Scientist: The target is RecX from Actinomycetota, a protein that regulates the recombinase RecA.

Its sequence, possibly a single domain, is: MGRGHDDAAGDEPEAIEGDGEPGSDDSDRLRDPEAALQRARDIAWRSLNRRDRTVAELRELLTAKGAEAGAVEQVIVEVTELGHLDDAGYARRFAEDRRNLDSWGNERIERRLSSLGVSGEDIRRALAEPDRDGEMDRAVELLRRRFPMAPTDDRDRSRALGLLVRRGYESETAYEALRRHAAE

The starting minibinder, 72 residues long, is: MTIEEEYRIVKKEVKKRFRINEKAYKRYMWAVNNPGKVSKEEKQRLEEEDKKQIKIYRDARHLKGILKRELS

Folding the sequences together gives this model.
């Protein structure tokens, strides 16, 4: 049994992959299209019940498990219609969680969602919440936590800017957050 | 209620909702794989029940993840 990656987003991670003879049983027993489709459905269902996934992630998983392209796309349509896949909803919840739990700025959220295969349209909608002031407030709050005394010298200011940039805040936001923190 | 107490309650809820979701999906898939054995109305009802149960399960699972994170 080939045990893939054991990534549990927001849940416990944890299956470990197998090794073995890859699919010798399956190659000896060609299956009719209906059985192959049902196997792809079962793989998708088990995967989606472990954690939320993007369309791109599920496509990659099903392809890696040997499903043919037609079956992969049919399963994606089916599970999307059932609400088991929803990239727009995934992006919205991801952005909310990363902002509220991890203090990520929008640039970092965008990069991660893009790497997960979410469309630019869905990313833009997830980040287009009217929230420039909310992003600023999160940047200032991060500075309050990590620099309780506002930085006064060039080295500490550079460290504070670096923190905000690494968390994904645009430089304009980062400089303004520093100004606001210093005025407190 | 403490966050630890809430987490334990939600863990049990997630396990319960997983089983309900699994049952709803299997009933719907049986109808999909056995056309003519259920009416169109019954198949639609099974589909709507599956949609409902997956949403409830995913929301419970998400809350569990948030609470687990707060405990770490």
């Amino acid at each position: 049994m080939g045990r893939g990656h054991d990534d549990a987003a927001g849940d416990e991670p944890e299956a470990i992959e197998g090794d073995g003879e890859p699919g010798s049983d399956d190659s000896d027993r060609l299956r009719d299209p209906e059985a192959a489709l049902q196997r792809a459905r079962d793989i998708a269902w088990r995967s989606l019940n472990r954690r939320d996934r993007t369309v791109a992630e599920l496509r990659e998983l099903l392809t890696a498990k040997g499903a043919e392209a037609g079956a992969v796309e049919q399963v994606i349509v089916e599970v999307t219609e059932l609400g088991h896949l929803d990239d727009a909803g995934y992006a919205r919840r991801f952005a909310e969680d990363r902002r509220n739990l991890d203090s990520w700025g929008n640039e970092r959220i965008e990069r991660r969602l893009s790497s997960l295969g979410v469309s630019g349209e869905d990313i833009r909608r997830a980040l287009a919440e009217p929230d420039r002031d909310g992003e600023m407030d999160r940047a200032v709050e991060l500075l309050r936590r990590r620099f309780p005394m506002a930085p006064t010298d060039d080295r500490d200011r550079s460290r504070a800017l670096g923190l905000l940039v690494r968390r994904g805040y645009e430089s304009e936001t980062a400089y303004e957050a520093l100004r606001r923190h210093a005025a407190e | 209620m403490t966050i630890e107490e809430e987490y334990r309650i939600v863990k049990k809820e997630v396990k319960k909702r997983f089983r309900i979701n699994e049952k709803a999906y299997k009933r719907y898939m049986w109808a999909v794989n056995n056309p003519g054995k259920v009416s169109k109305e019954e198949k639609q009802r099974l589909e709507e029940e599956d949609k409902k149960q997956i949403k409830i399960y995913r929301d419970a699972r998400h809350l569990k993840g948030i609470l687990k994170r707060e405990l770490s």

What site does it face?

Colleague: Two binder helices lie against a mostly helical surface. One part offers the target's Trp45, Asn49, Leu82 and His84. Beyond a loop carrying Asp52 comes a second part, where Leu101 sits among the charged Arg93, Asp97 and Asp102. The structures and binding effects here are all computed estimates, not measurements.

Scientist: With the starting design as the reference, what does Asn21Asp do in the binder's first helix?

Colleague: It is predicted to weaken binding greatly. Asn21 hydrogen-bonds to target Asn49, and with aspartate the binder has no reliable placement. Aspartate keeps the shape but adds a charge and cannot donate a hydrogen bond, either of which could be responsible.

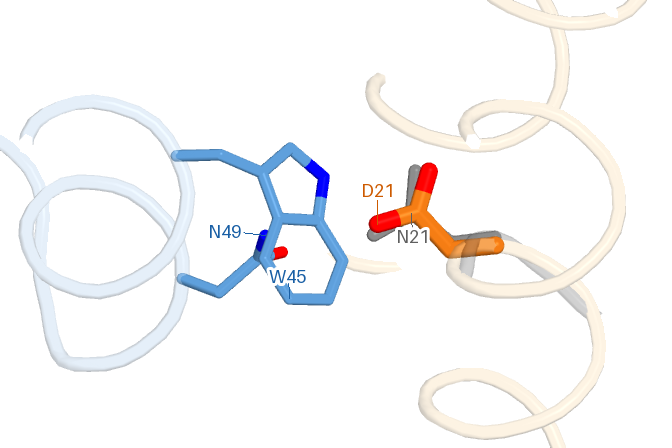
Asn21Asp, laid onto the reference pose, beside target Trp45 and Asn49, with the old side chain gray, the new one orange and target residues blue. In every panel, a dashed line is a polar contact in that particular model; the discussion ignores those that don't recur across predictions.

Scientist: What about Tyr25Ile + Lys51Phe, one substitution in each helix?

Colleague: Predicted binding is sharply reduced. In the reference, Tyr25 rests against target Trp45 and Lys51 against target Leu82. This candidate's position is too uncertain to show new contacts, and the pair alone cannot tell us which change does the damage.

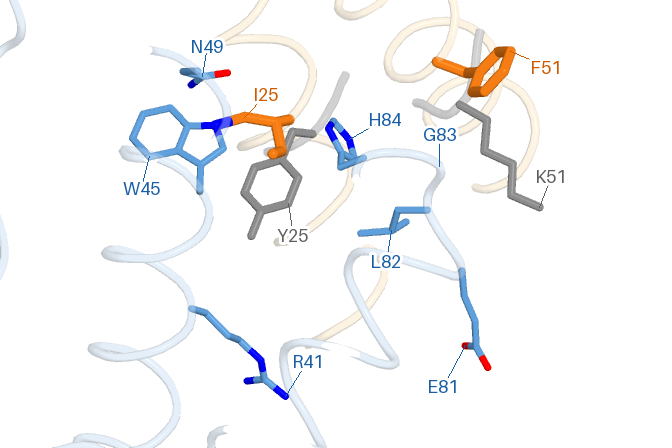
Tyr25Ile + Lys51Phe, with target residues including Trp45, Leu82 and His84.

Scientist: And Arg58Glu + Arg69Ala, both in the second helix?

Colleague: The modelled interaction gets much weaker, with no dependable pose. Arg58 forms a salt bridge with target Asp52 and a hydrogen bond to the backbone of target Gly83, while Arg69 lies on target Leu101 and pairs with target Asp102. Glutamate may repel Asp52, and alanine has neither arginine's reach nor its charge, but their effects cannot be separated.

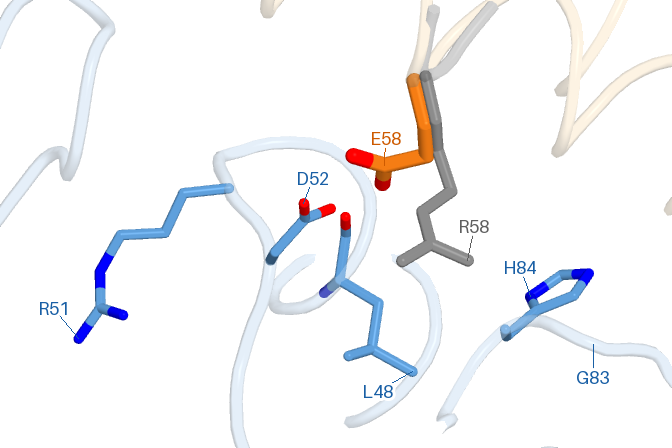
Arg58Glu, overlaid on the reference pose, near target Asp52, Gly83 and His84.

Scientist: How does Tyr25Leu fare on its own?

Colleague: It is predicted to weaken binding severely, and the binder cannot be placed with confidence. Leucine is hydrophobic, so that property alone seems insufficient. A flat aromatic ring probably suits the broad face of target Trp45 better.

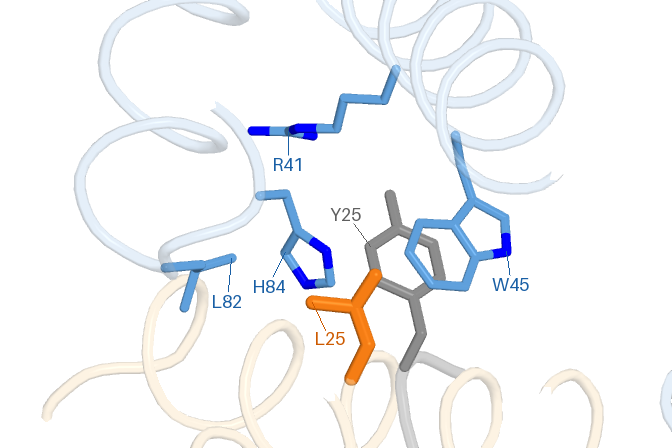
Tyr25Leu among target Arg41, Trp45, Leu82 and His84.

Scientist: What happens with Arg61Tyr in the second helix?

Colleague: Predicted binding drops steeply. Arg61 hydrogen-bonds to the target backbone at Leu48 and Asn49, lies against its Arg51 and forms a salt bridge with its Asp52. Tyrosine lacks the positive charge and multiple donors for that network, which may be why no convincing pose emerges.

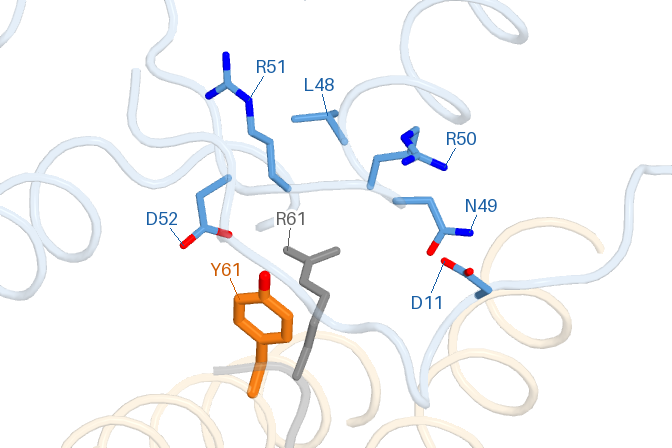
Arg61Tyr beside the target stretch from Leu48 to Asp52.

Scientist: Back in the first helix, what about Tyr28Met?

Colleague: The modelled interaction gets weaker. Methionine meets target Leu82 as tyrosine does, but the binder moves. Its Tyr25 and Arg58 gain contact with target His84, while its Phe18 leaves target Trp45 and its Asn33 loses a hydrogen bond to target Gln38. The rigid ring may help seat the whole helix.

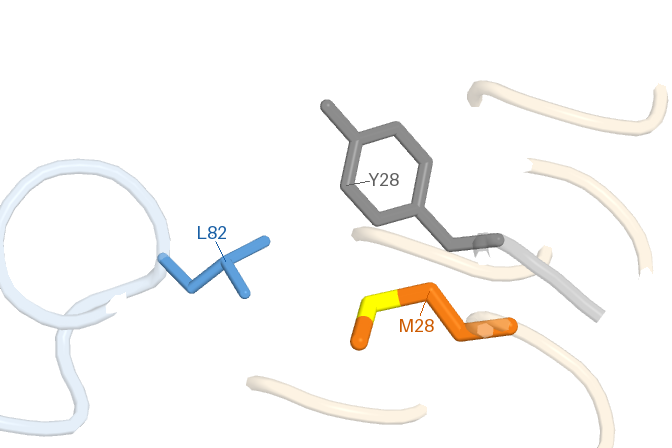
Tyr28Met next to target Leu82.

Scientist: What comes of Tyr25Val + Lys68Arg?

Colleague: Predicted binding is greatly reduced, with no trustworthy pose, so the starting design remains the reference. Lys68 has no consistent target contact. Losing the Tyr25 ring from target Trp45 is therefore the likelier cause, though this candidate does not isolate it.

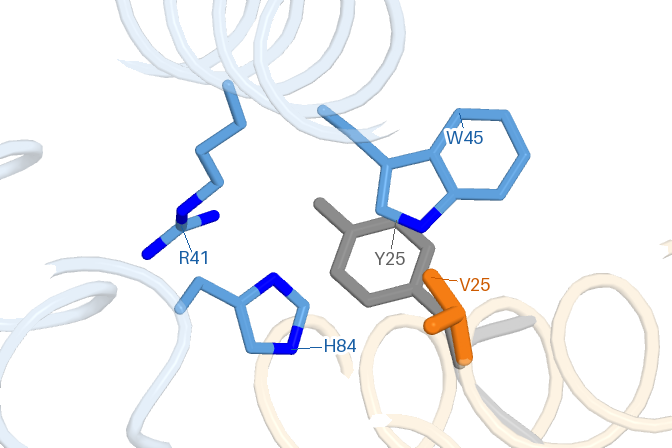
Tyr25Val, superimposed on the reference pose, with target Arg41, Trp45 and His84.

Scientist: And Glu70Leu, near the end of the second helix?

Colleague: It is predicted to strengthen binding, and this candidate becomes the reference. Glu70 has no lasting partner, whereas leucine just reaches target Leu101. A nonpolar side chain plausibly suits that spot better than an acid does, given the target's nearby aspartates. The pose also adjusts: binder Tyr25 gains hydrogen bonds to target Gln38 and Asp42, and binder Asp50 trades its hydrogen bond with target His84 for contact with target Leu82.

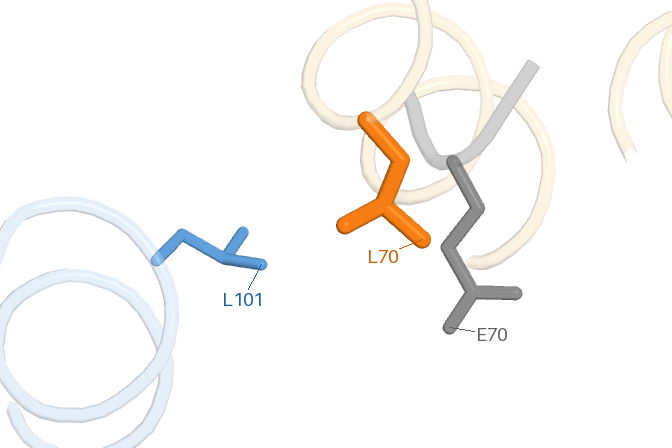
Glu70Leu beside target Leu101.

Scientist: With Leu70 in place, what does Met29Val + Ile66Val do?

Colleague: The modelled interaction gets far weaker. Met29, in the first helix, grazes target Gln38 and Arg41, and Ile66, in the second, grazes target Asp97 and Leu101. The shorter valines reach only Gln38 and Asp97. The binder shifts and forms some new contacts, but loses the Tyr25 hydrogen bonds. Such light contacts hardly explain so large a drop, so the shift may matter more.

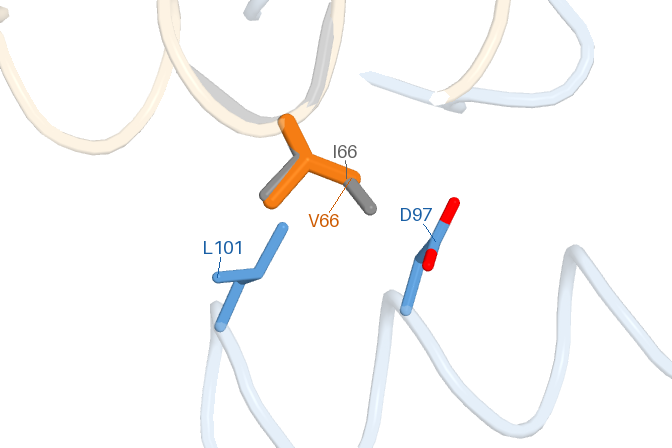
Ile66Val with target Asp97 and Leu101.

Scientist: How about Leu70Ala?

Colleague: Predicted binding is reduced. Alanine gives up the light contact with target Leu101, and binder Asp50 comes away from target Leu82 as the pose changes. This suggests that leucine contributes useful bulk, beyond removing glutamate's charge.

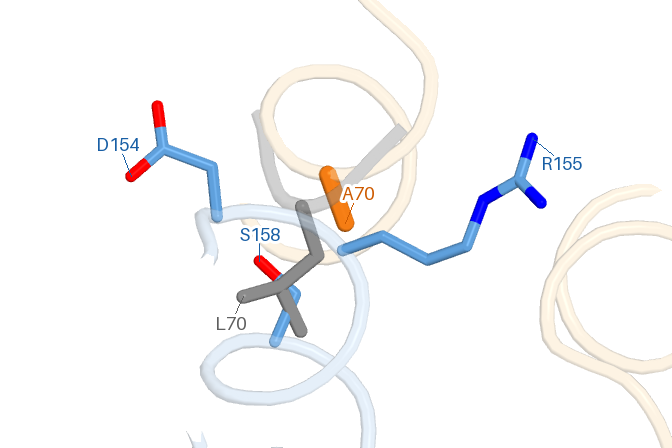
Leu70Ala, with the reference binder laid onto the new pose and target Asp154, Arg155 and Ser158 drawn.

Scientist: What about Tyr57Arg + Gly65Gln, along the second helix?

Colleague: The pair is predicted to weaken binding. Tyr57 lies against target Asn49 and hydrogen-bonds to its backbone. Arginine keeps the packing and instead hydrogen-bonds to the target's Asn49 and His84 side chains, while position 65 has no regular partner before or after. In the altered pose, binder Asp50 and Arg58 lose packing against target Leu82 and His84 respectively, though other contacts appear. These mixed changes give no clear explanation.

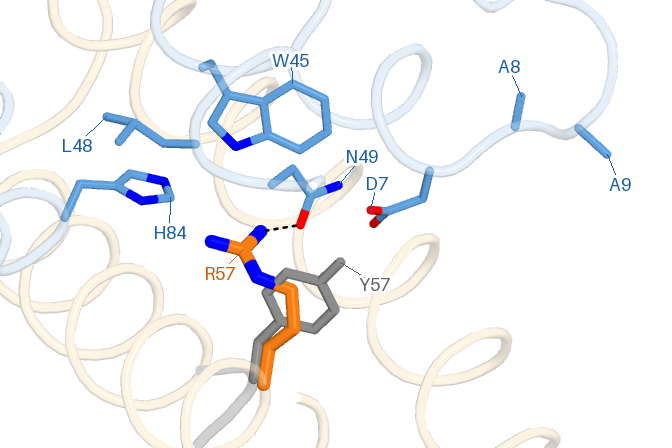
Tyr57Arg, with target residues including Trp45, Asn49 and His84.

Scientist: What does Tyr25Ile do alone, in the Leu70 reference?

Colleague: Predicted binding falls a long way. Isoleucine still contacts target Trp45 and also meets target His84, but cannot make tyrosine's hydrogen bonds to target Gln38 and Asp42. Taken with the leucine and valine candidates, this suggests the position needs the ring, the hydroxyl or both.

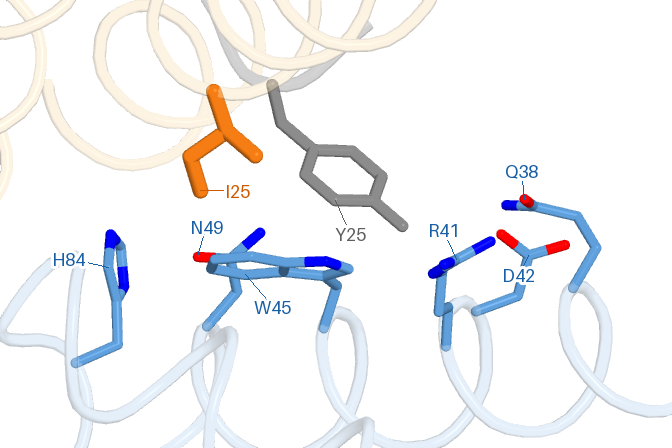
Tyr25Ile near target Gln38, Asp42, Trp45 and His84.

Scientist: And Leu70Phe?

Colleague: Predicted binding is essentially unchanged, so the reference keeps leucine. The pose shifts, but phenylalanine brushes target Leu101 much as leucine does. Either large nonpolar side chain appears adequate.

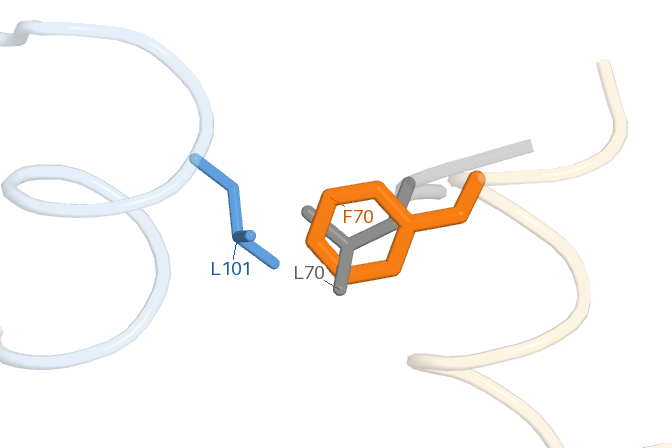
Leu70Phe next to target Leu101.

Scientist: What happens with Ile54Phe + Tyr57Asn, about a turn apart in the second helix?

Colleague: The modelled interaction gets stronger, and both substitutions join the reference. Ile54 contacts target Trp45, Leu82 and His84. Phenylalanine gives up Leu82 but extends to target Leu48 and Asn49, while Asn57 only skims Asn49 and lacks tyrosine's backbone hydrogen bond. The smaller neighbor may make room for the new ring, although neither change can be credited alone.

Elsewhere, binder Tyr25 adds a hydrogen bond to the backbone of target Arg41, and binder Glu47 meets target Leu82. Binder Asp50 regains its hydrogen bond to target His84, as binder Arg58 loses contact with that residue.

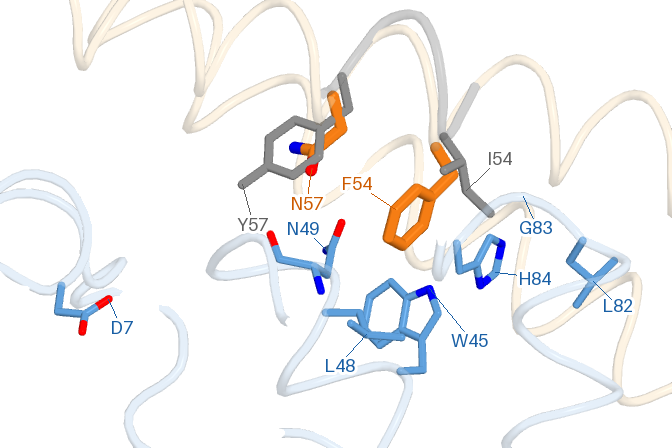
Ile54Phe + Tyr57Asn among target Trp45, Leu48, Asn49, Leu82 and His84.

Scientist: What about Glu47Phe, earlier in that helix?

Colleague: Predicted binding stays about the same, and the reference retains glutamate. Phenylalanine keeps the contact with target Leu82 and adds target Glu81, and a shift brings binder Asp50 against Leu82 too. The extra packing brings no evident benefit.

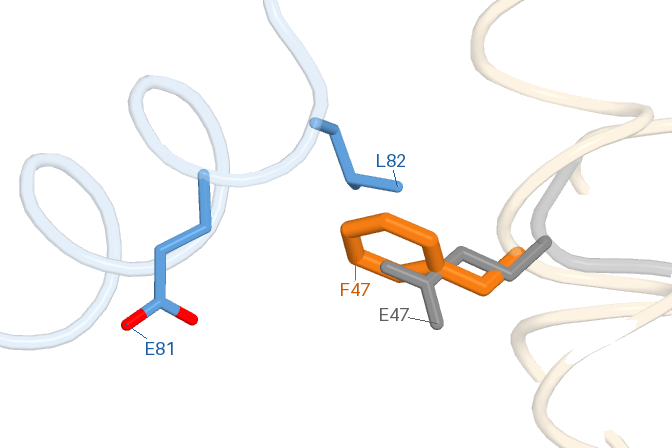
Glu47Phe beside target Glu81 and Leu82.

Scientist: Which candidate is best overall?

Colleague: The one carrying Ile54Phe + Tyr57Asn + Glu70Leu. Its predicted binding is greatly improved over the start, and its interface is modelled with confidence.

Its sequence is: MTIEEEYRIVKKEVKKRFRINEKAYKRYMWAVNNPGKVSKEEKQRLEEEDKKQFKINRDARHLKGILKRLLS

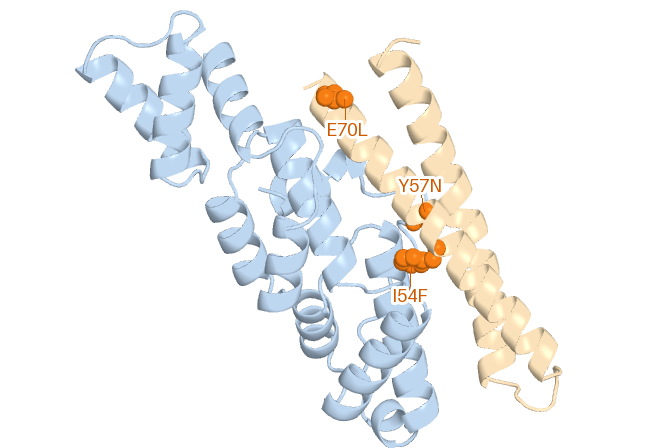
The whole final complex, with the target pale blue, the binder pale orange and the side chains changed by Ile54Phe + Tyr57Asn + Glu70Leu as orange spheres.

Scientist: So what does this target want from a binder?

Colleague: The predictions favor aromatic side chains around target Trp45: binder Phe18, Tyr25 with its hydrogen-bonding hydroxyl, and Phe54 in combination with Asn57. They also favor a neutral amide at binder position 21 for target Asn49, and tyrosine at 28 against target Leu82.

At the target's Asp52 loop they favor binder Arg61, which offers both charge and hydrogen bonds to the backbone. Binder Arg58 and Arg69, facing target Asp52 and Asp102, look worth keeping, though they are only changed together. Binder His62 meets target Arg93 and Asp97 but is never varied. Beside target Leu101, the preferred design has Ile66 and a large nonpolar residue at 70.

The predictions argue against aliphatic replacements for binder Tyr25, aspartate at 21, methionine at 28, removing those interface arginines, shortening 29 and 66 together, and alanine or glutamate at 70.